# Side-chain edits in a minibinder against a Rhodobacterales DUF1778 protein

A phenylalanine in the C-terminal loop marks this site on the target, a DUF1778 domain-containing protein from Rhodobacterales. Around it, helices present aliphatic side chains, histidines and arginines to an 85-residue, four-helix minibinder. All structures and changes in binding described here are computed, with none measured.

Target sequence: MKDNTLAKGAPLGLARRINDLTASELHEFVQARLYERELHLIVRQLNDAVLSRVPDQSSAARAALSRLGFAD

Starting binder: MSEELRRRLLRVLDRRISAQADLKRRAEAGEAPVDPRVVEAVAEEYRRVRGAVERGEDDPEVIERAIAYAARPEEIEEVEREAAQ

This is the structural model for those sequences.
């Protein structure tokens, strides 16, 4: 069973949303989060998802971080 | 923030900035599936945060951002505990 037990940020949903955006939409998403001073919070939520050890959640979060333009 | 943490953050941010430059080059060459504009936006944020850390700004928000960007996922818990103490 895949348990989507999330803390208060819904990290799997966030990761999947990011993974579904086009590159241009991602640029706008990143710029909006920078303007609102929220990009680091997105990164924190995705990092938490990576650490969750739930395979689907961790895999999606790693992909989302890569798509956001963070080199690993 | 301790001086040791600050130096560690600066070293990691420098490494991240260099990696962003390489990723941007690869993205522009079509060798990575990422928009180079997004890669550059992240690099600019890293440089902004790095500058604040280098100047010794002790704003908790700046420190929180530096930790979020600099720490690898495996290190986040340890770094956050150090910052809280």
């Amino acid at each position: 069973m895949k348990d989507n037990t999330l803390a208060k940020g819904a990290p799997l949903g966030l990761a999947r949303r990011i993974n579904d955006l086009t590159a241009s939409e991602l640029h706008e998403f990143v710029q909006a989060r920078l303007y609102e001073r929220e990009l680091h919070l997105i990164v924190r939520q995705l990092n938490d998802a990576v650490l969750s050890r739930v395979p689907d959640q961790s895999s999606a979060a790693r992909a989302a971080l890569s798509r956001l333009g963070f080199a690993d | 923030m301790s001086e040791e943490l600050r130096r560690r953050l600066l070293r990691v941010l420098d490494r991240r900035i260099s990696a962003q430059a390489d990723l941007k080059r690869r993205a522009e060459a079509g060798e990575a599936p990422v928009d180079p504009r997004v890669v550059e936006a992240v690099a600019e944020e890293y440089r902004r945060v790095r500058g604040a850390v280098e100047r010794g700004e002790d704003d908790p928000e700046v420190i929180e951002r530096a930790i979020a960007y600099a720490a690898r996922p495996e290190e986040i818990e340890e770094v956050e505990r150090e910052a809280a103490q």

Each variant is built on and compared with the baseline, the best design so far. Edits always refer to the binder.

## The target's C-terminal loop and the H27–L34 surface

L23I+R37K is predicted to diminish binding. Binder I23 still rests on target A71, and binder K37 on target H27, but binder Q20 loses its hydrogen bond to the A71 backbone. That loss may matter, though neither edit can be singled out.

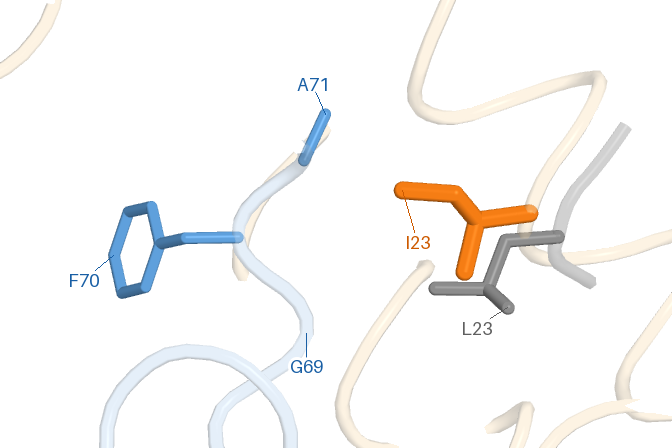
L23I beside target G69, F70 and A71, with the old side chain gray, the new one orange and target residues blue. Only one of the repeated predictions is pictured each time, with dashes for its possible hydrogen bonds; a bond that most other predictions lack is treated as absent in the text.

V39T+E45F is expected to reduce affinity sharply. In the baseline, binder V39 grazes target G69 and binder E45 lies against target L34. The variant cannot be placed reliably on the target, so no new contacts are available to explain the drop.

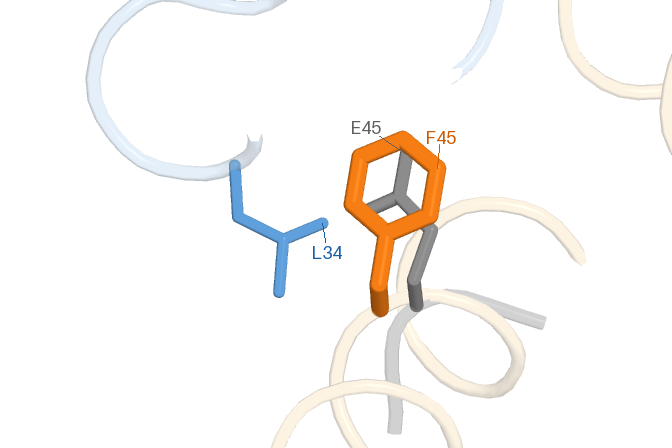
E45F with target L34.

V34F is predicted to diminish binding greatly. The binder's loop valine only brushes target S66, R67 and G69, whereas phenylalanine presses against S66 and R67. Meanwhile, binder Q20 loses its hydrogen bonds to the target backbone and binder L23 leaves target A71, suggesting that the ring displaces helix 1.

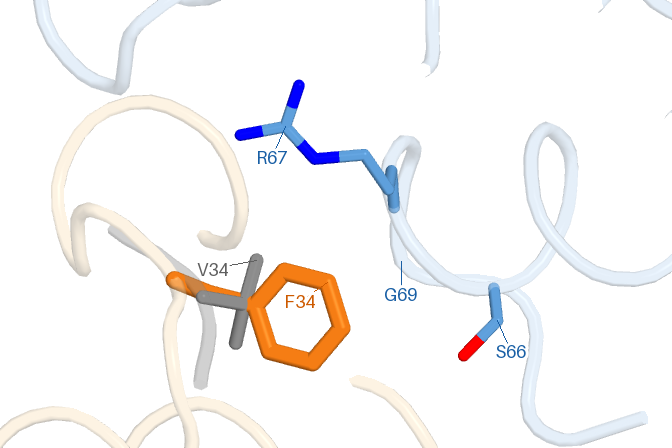
V34F with target S66, R67 and G69.

## Around the target's H40 helix

For R65N, the expectation is reduced affinity. Asparagine keeps this helix 3 position against target H40, adds a hydrogen bond to it and removes a positive charge near target R37. These changes look favorable, so the contacts do not explain the result.

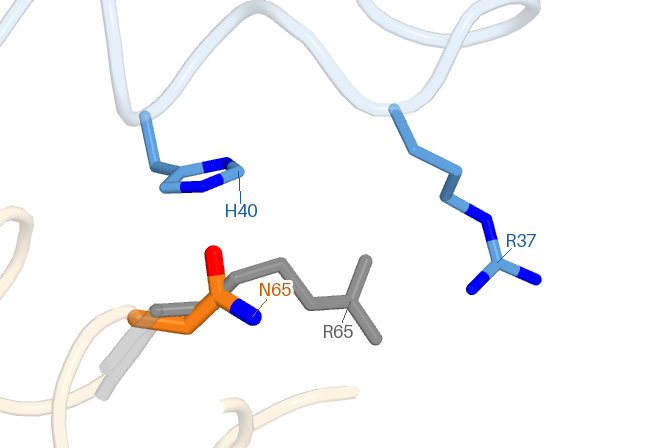
R65N with target R37 and H40.

E64M+P73F leaves predicted binding about the same. Methionine gives up binder E64's contact with target H40 and its salt bridge to target R44, which also loses its bridge to binder E80. Binder F73 meets target D72 instead of N47, V50 and L51. A new hydrogen bond from the binder A68 backbone to target N47 may partly compensate. The edits are not kept.

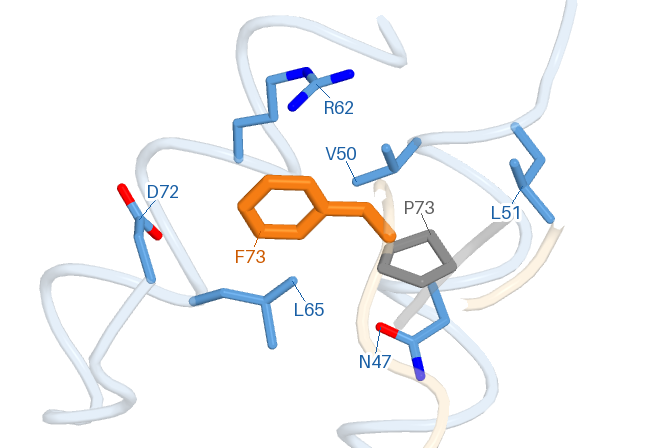
P73F with target residues including N47, V50, L51 and D72.

R37Q+Y69Q is expected to reduce affinity. Binder Y69 lies against target H40, V43 and F70 and hydrogen-bonds to the H40 backbone, while glutamine retains only the packing against H40. Binder Q37 also draws away from target H27. Losing the aromatic ring from a largely nonpolar patch is a plausible cost, although the pair does not isolate it.

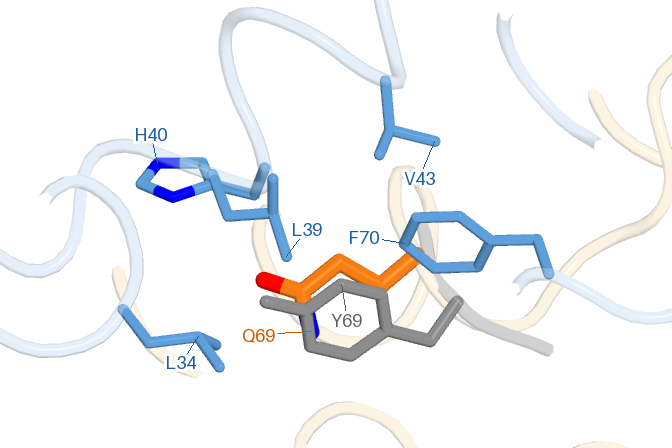
Y69Q with target L34, L39, H40, V43 and F70.

## Target H27, G69 and F70

With L23R+E61I, expected affinity is essentially unchanged. Binder position 23 trades contact with target A71 for packing against G69 and hydrogen bonds to the S66 and G69 backbones. Isoleucine removes binder E61's salt bridge to target R37, and the links from binder Q20 to target A71 and binder E64 to target R44 also break. Gains and losses may cancel.

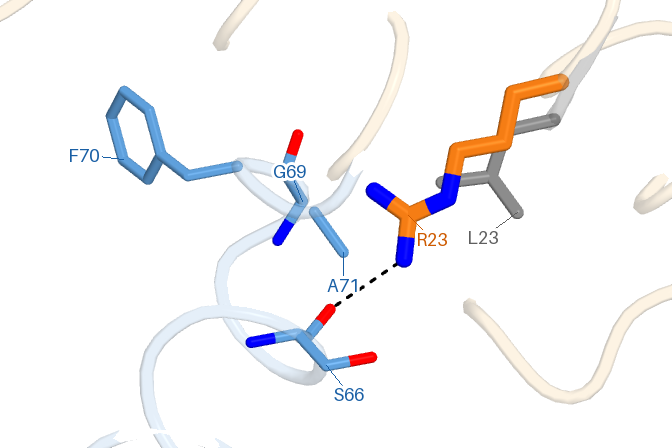
L23R with target S66, G69, F70 and A71.

R37L makes little difference to predicted binding. Leucine only skims target H27, where arginine lies against the ring, and binder E64 loses its salt bridge to target R44. Neither contact appears essential here. The starting design remains the baseline.

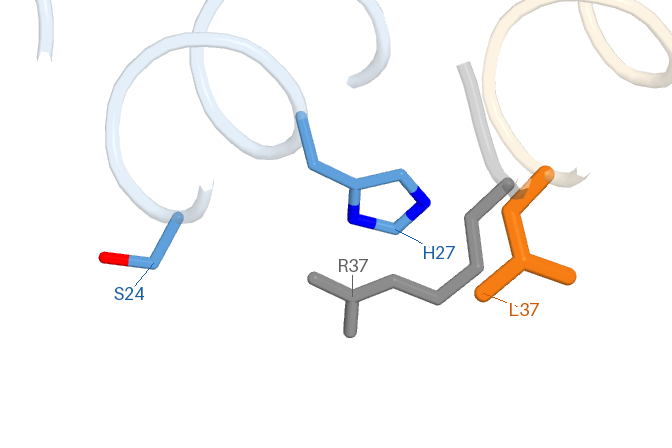
R37L with target S24 and H27.

Q20L+D59S is predicted to boost binding and becomes the baseline. On binder helix 1, L20 replaces glutamine's hydrogen bonds to the backbones of target G69 and A71 with packing against G69, and binder L23 shifts from A71 to G69 as well. Lacking a side chain, glycine may let both leucines approach closely. Binder loop position 59 has no stable target contact before or after, but its contribution cannot be excluded.

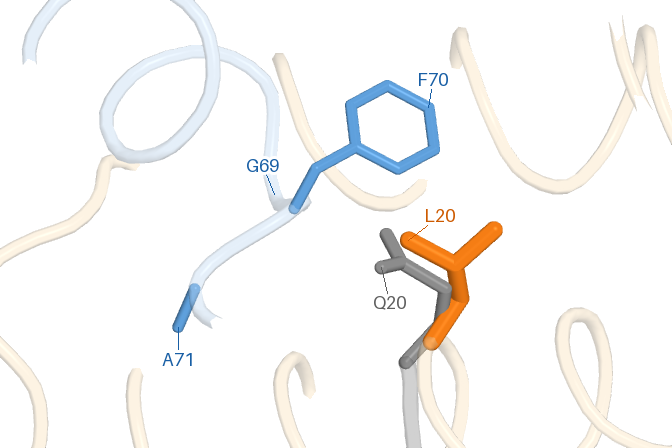
Q20L with target G69, F70 and A71.

Y46L is expected to enhance affinity and is carried forward. On binder helix 2, tyrosine sits against target F70, which leucine scarcely reaches. Elsewhere, binder Y69 gains contact with target L39 and binder P73 regains target V50, while binder E64 leaves target H40. The smaller side chain may allow the neighboring helices to settle more snugly.

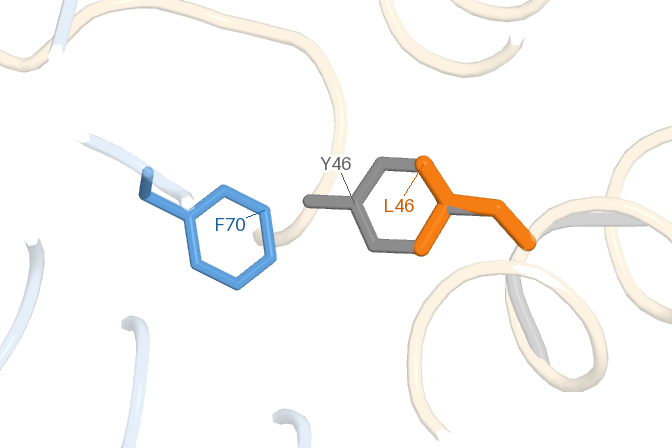
Y46L with target F70.

## Target H40 and R44, and the binder's periphery

Y69F+E80D is predicted to diminish binding. Without the hydroxyl, binder F69 cannot hydrogen-bond to the target H40 backbone, and it loses target F70 while staying against L39, H40 and V43. Binder D80, shorter than glutamate, no longer bridges to target R44. Either edit, or both, could be responsible.

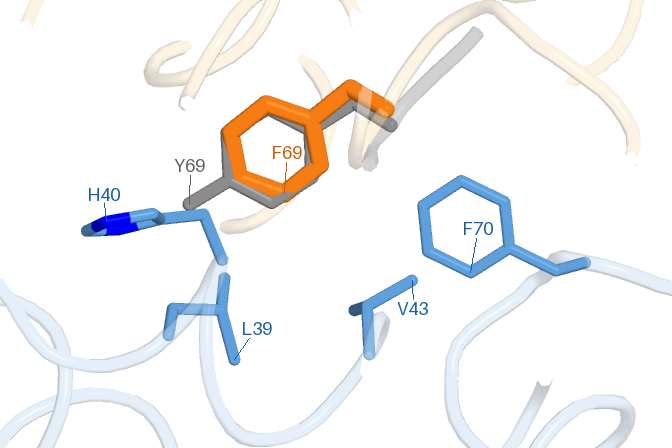
Y69F with target L39, H40, V43 and F70.

E4K+V79L is expected to enhance affinity, and both edits join the baseline. Neither position, on binder helices 1 and 4 respectively, holds a target contact before or after. The binder A68 backbone gains a hydrogen bond to target N47, so the effect may be indirect, perhaps reflecting leucine's greater preference for helices over valine's.

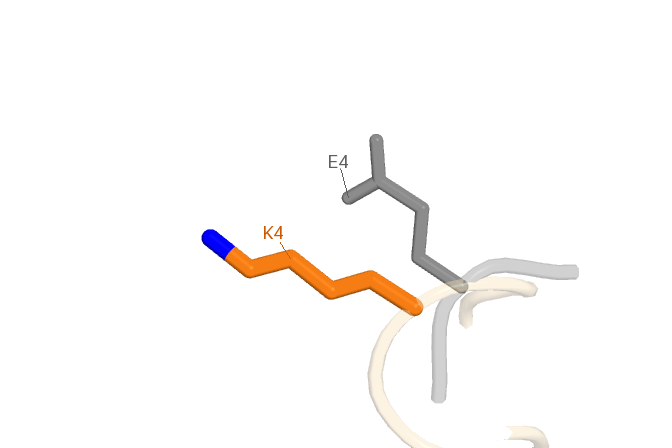
E4K, with no target residue near enough to be drawn.

Y69R+E80N is predicted to diminish binding severely. The modelled complex is too uncertain for contacts to be assigned. By inference, arginine puts a charge where binder Y69 meets the nonpolar target residues L39, V43 and F70, and neutral asparagine cannot preserve binder E80's salt bridge to target R44.

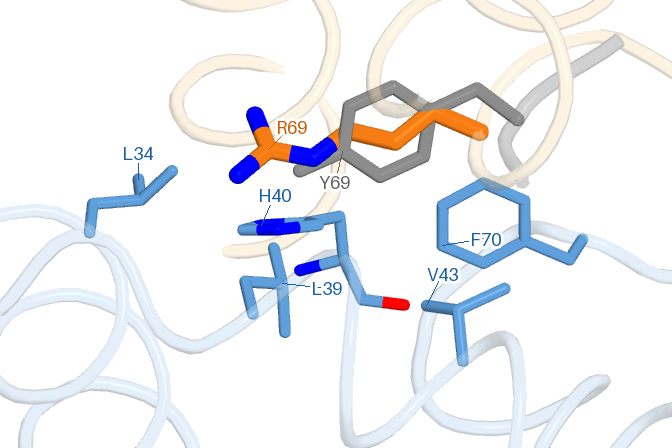
Y69R with target L34, L39, H40, V43 and F70.

## The target helix from A23 to V30

V38F+P73I is expected to reduce affinity substantially. Binder V38 nestles among target L26, H27 and L68, whereas phenylalanine meets V30 and L68. Nearby, binder D35 loses target A23, and binder R37 loses target S24 and H27. Binder I73 keeps proline's partners, target N47, V50 and L51, so crowding at position 38 is the likelier cause, though it is not isolated.

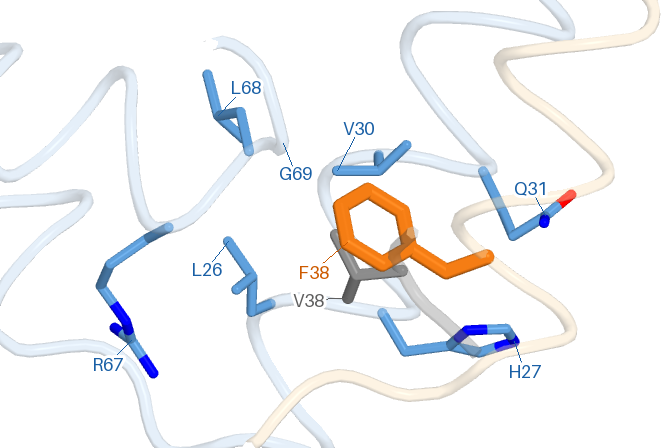
V38F with target residues including L26, H27, V30 and L68.

V38L is predicted to diminish binding. Leucine keeps target L26 and H27, exchanges L68 for V30 and adds a backbone hydrogen bond to H27. However, binder D35 leaves target A23, binder R37 loses its hydrogen bond to target S24, and binder E61 loses its salt bridge to target R37. Even one extra carbon seems to disturb the fit.

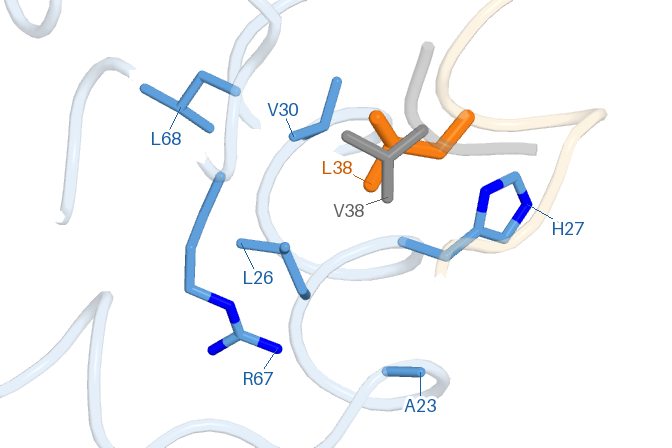
V38L with target residues including A23, L26, H27, V30 and L68.

D35E has no appreciable effect on expected affinity. Both acidic side chains rest against target A23 from a binder loop, which apparently accommodates the extra length. The baseline keeps aspartate.

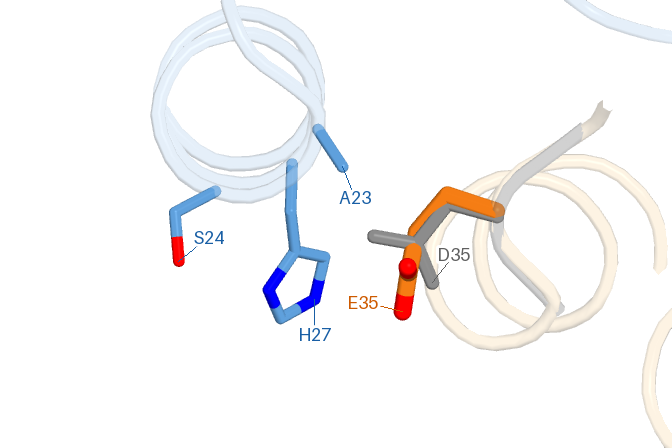
D35E with target A23, S24 and H27.

## The interface as a whole

The best design carries E4K+Q20L+Y46L+D59S+V79L, which together are predicted to boost binding greatly over the start.

Final binder: MSEKLRRRLLRVLDRRISALADLKRRAEAGEAPVDPRVVEAVAEELRRVRGAVERGEDSPEVIERAIAYAARPEEIEELEREAAQ

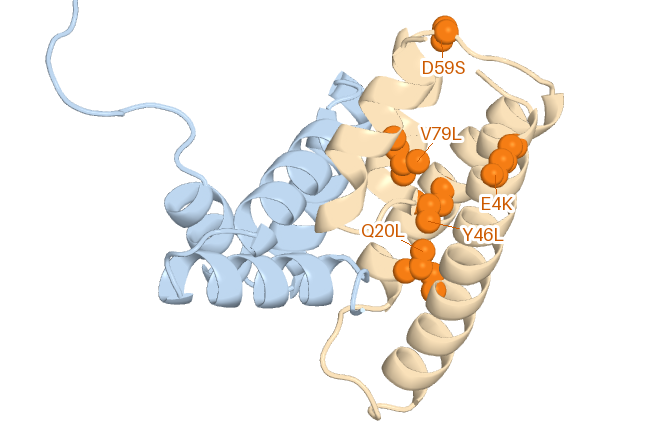
The final complex, with the target pale blue, the binder pale orange and side chains that differ from the start as orange spheres.

The predictions favor a binder that surrounds the target's C-terminal loop with nonpolar side chains of moderate size. Binder L20 and L23 cover target G69, binder V42 meets target F70, and leucine is preferred to tyrosine at binder position 46. Tyrosine appears to suit binder position 69, offering a ring to target L39, V43 and F70 and a hydroxyl to the H40 backbone. At binder position 38, compact valine is favored against target L26, H27 and L68.

Around this center, binder P73 lies against target N47, V50 and L51, and binder R16, E61 and E80 pair with target D72, R37 and R44, respectively. Some variants lose salt bridges at no net predicted cost, so these appear more negotiable, as do the side chains at binder positions 35 and 37. The predictions argue against added bulk at binder positions 34 and 38, against asparagine at 65 and, on the evidence of paired edits only, against replacing Y69 or combining T39 with F45.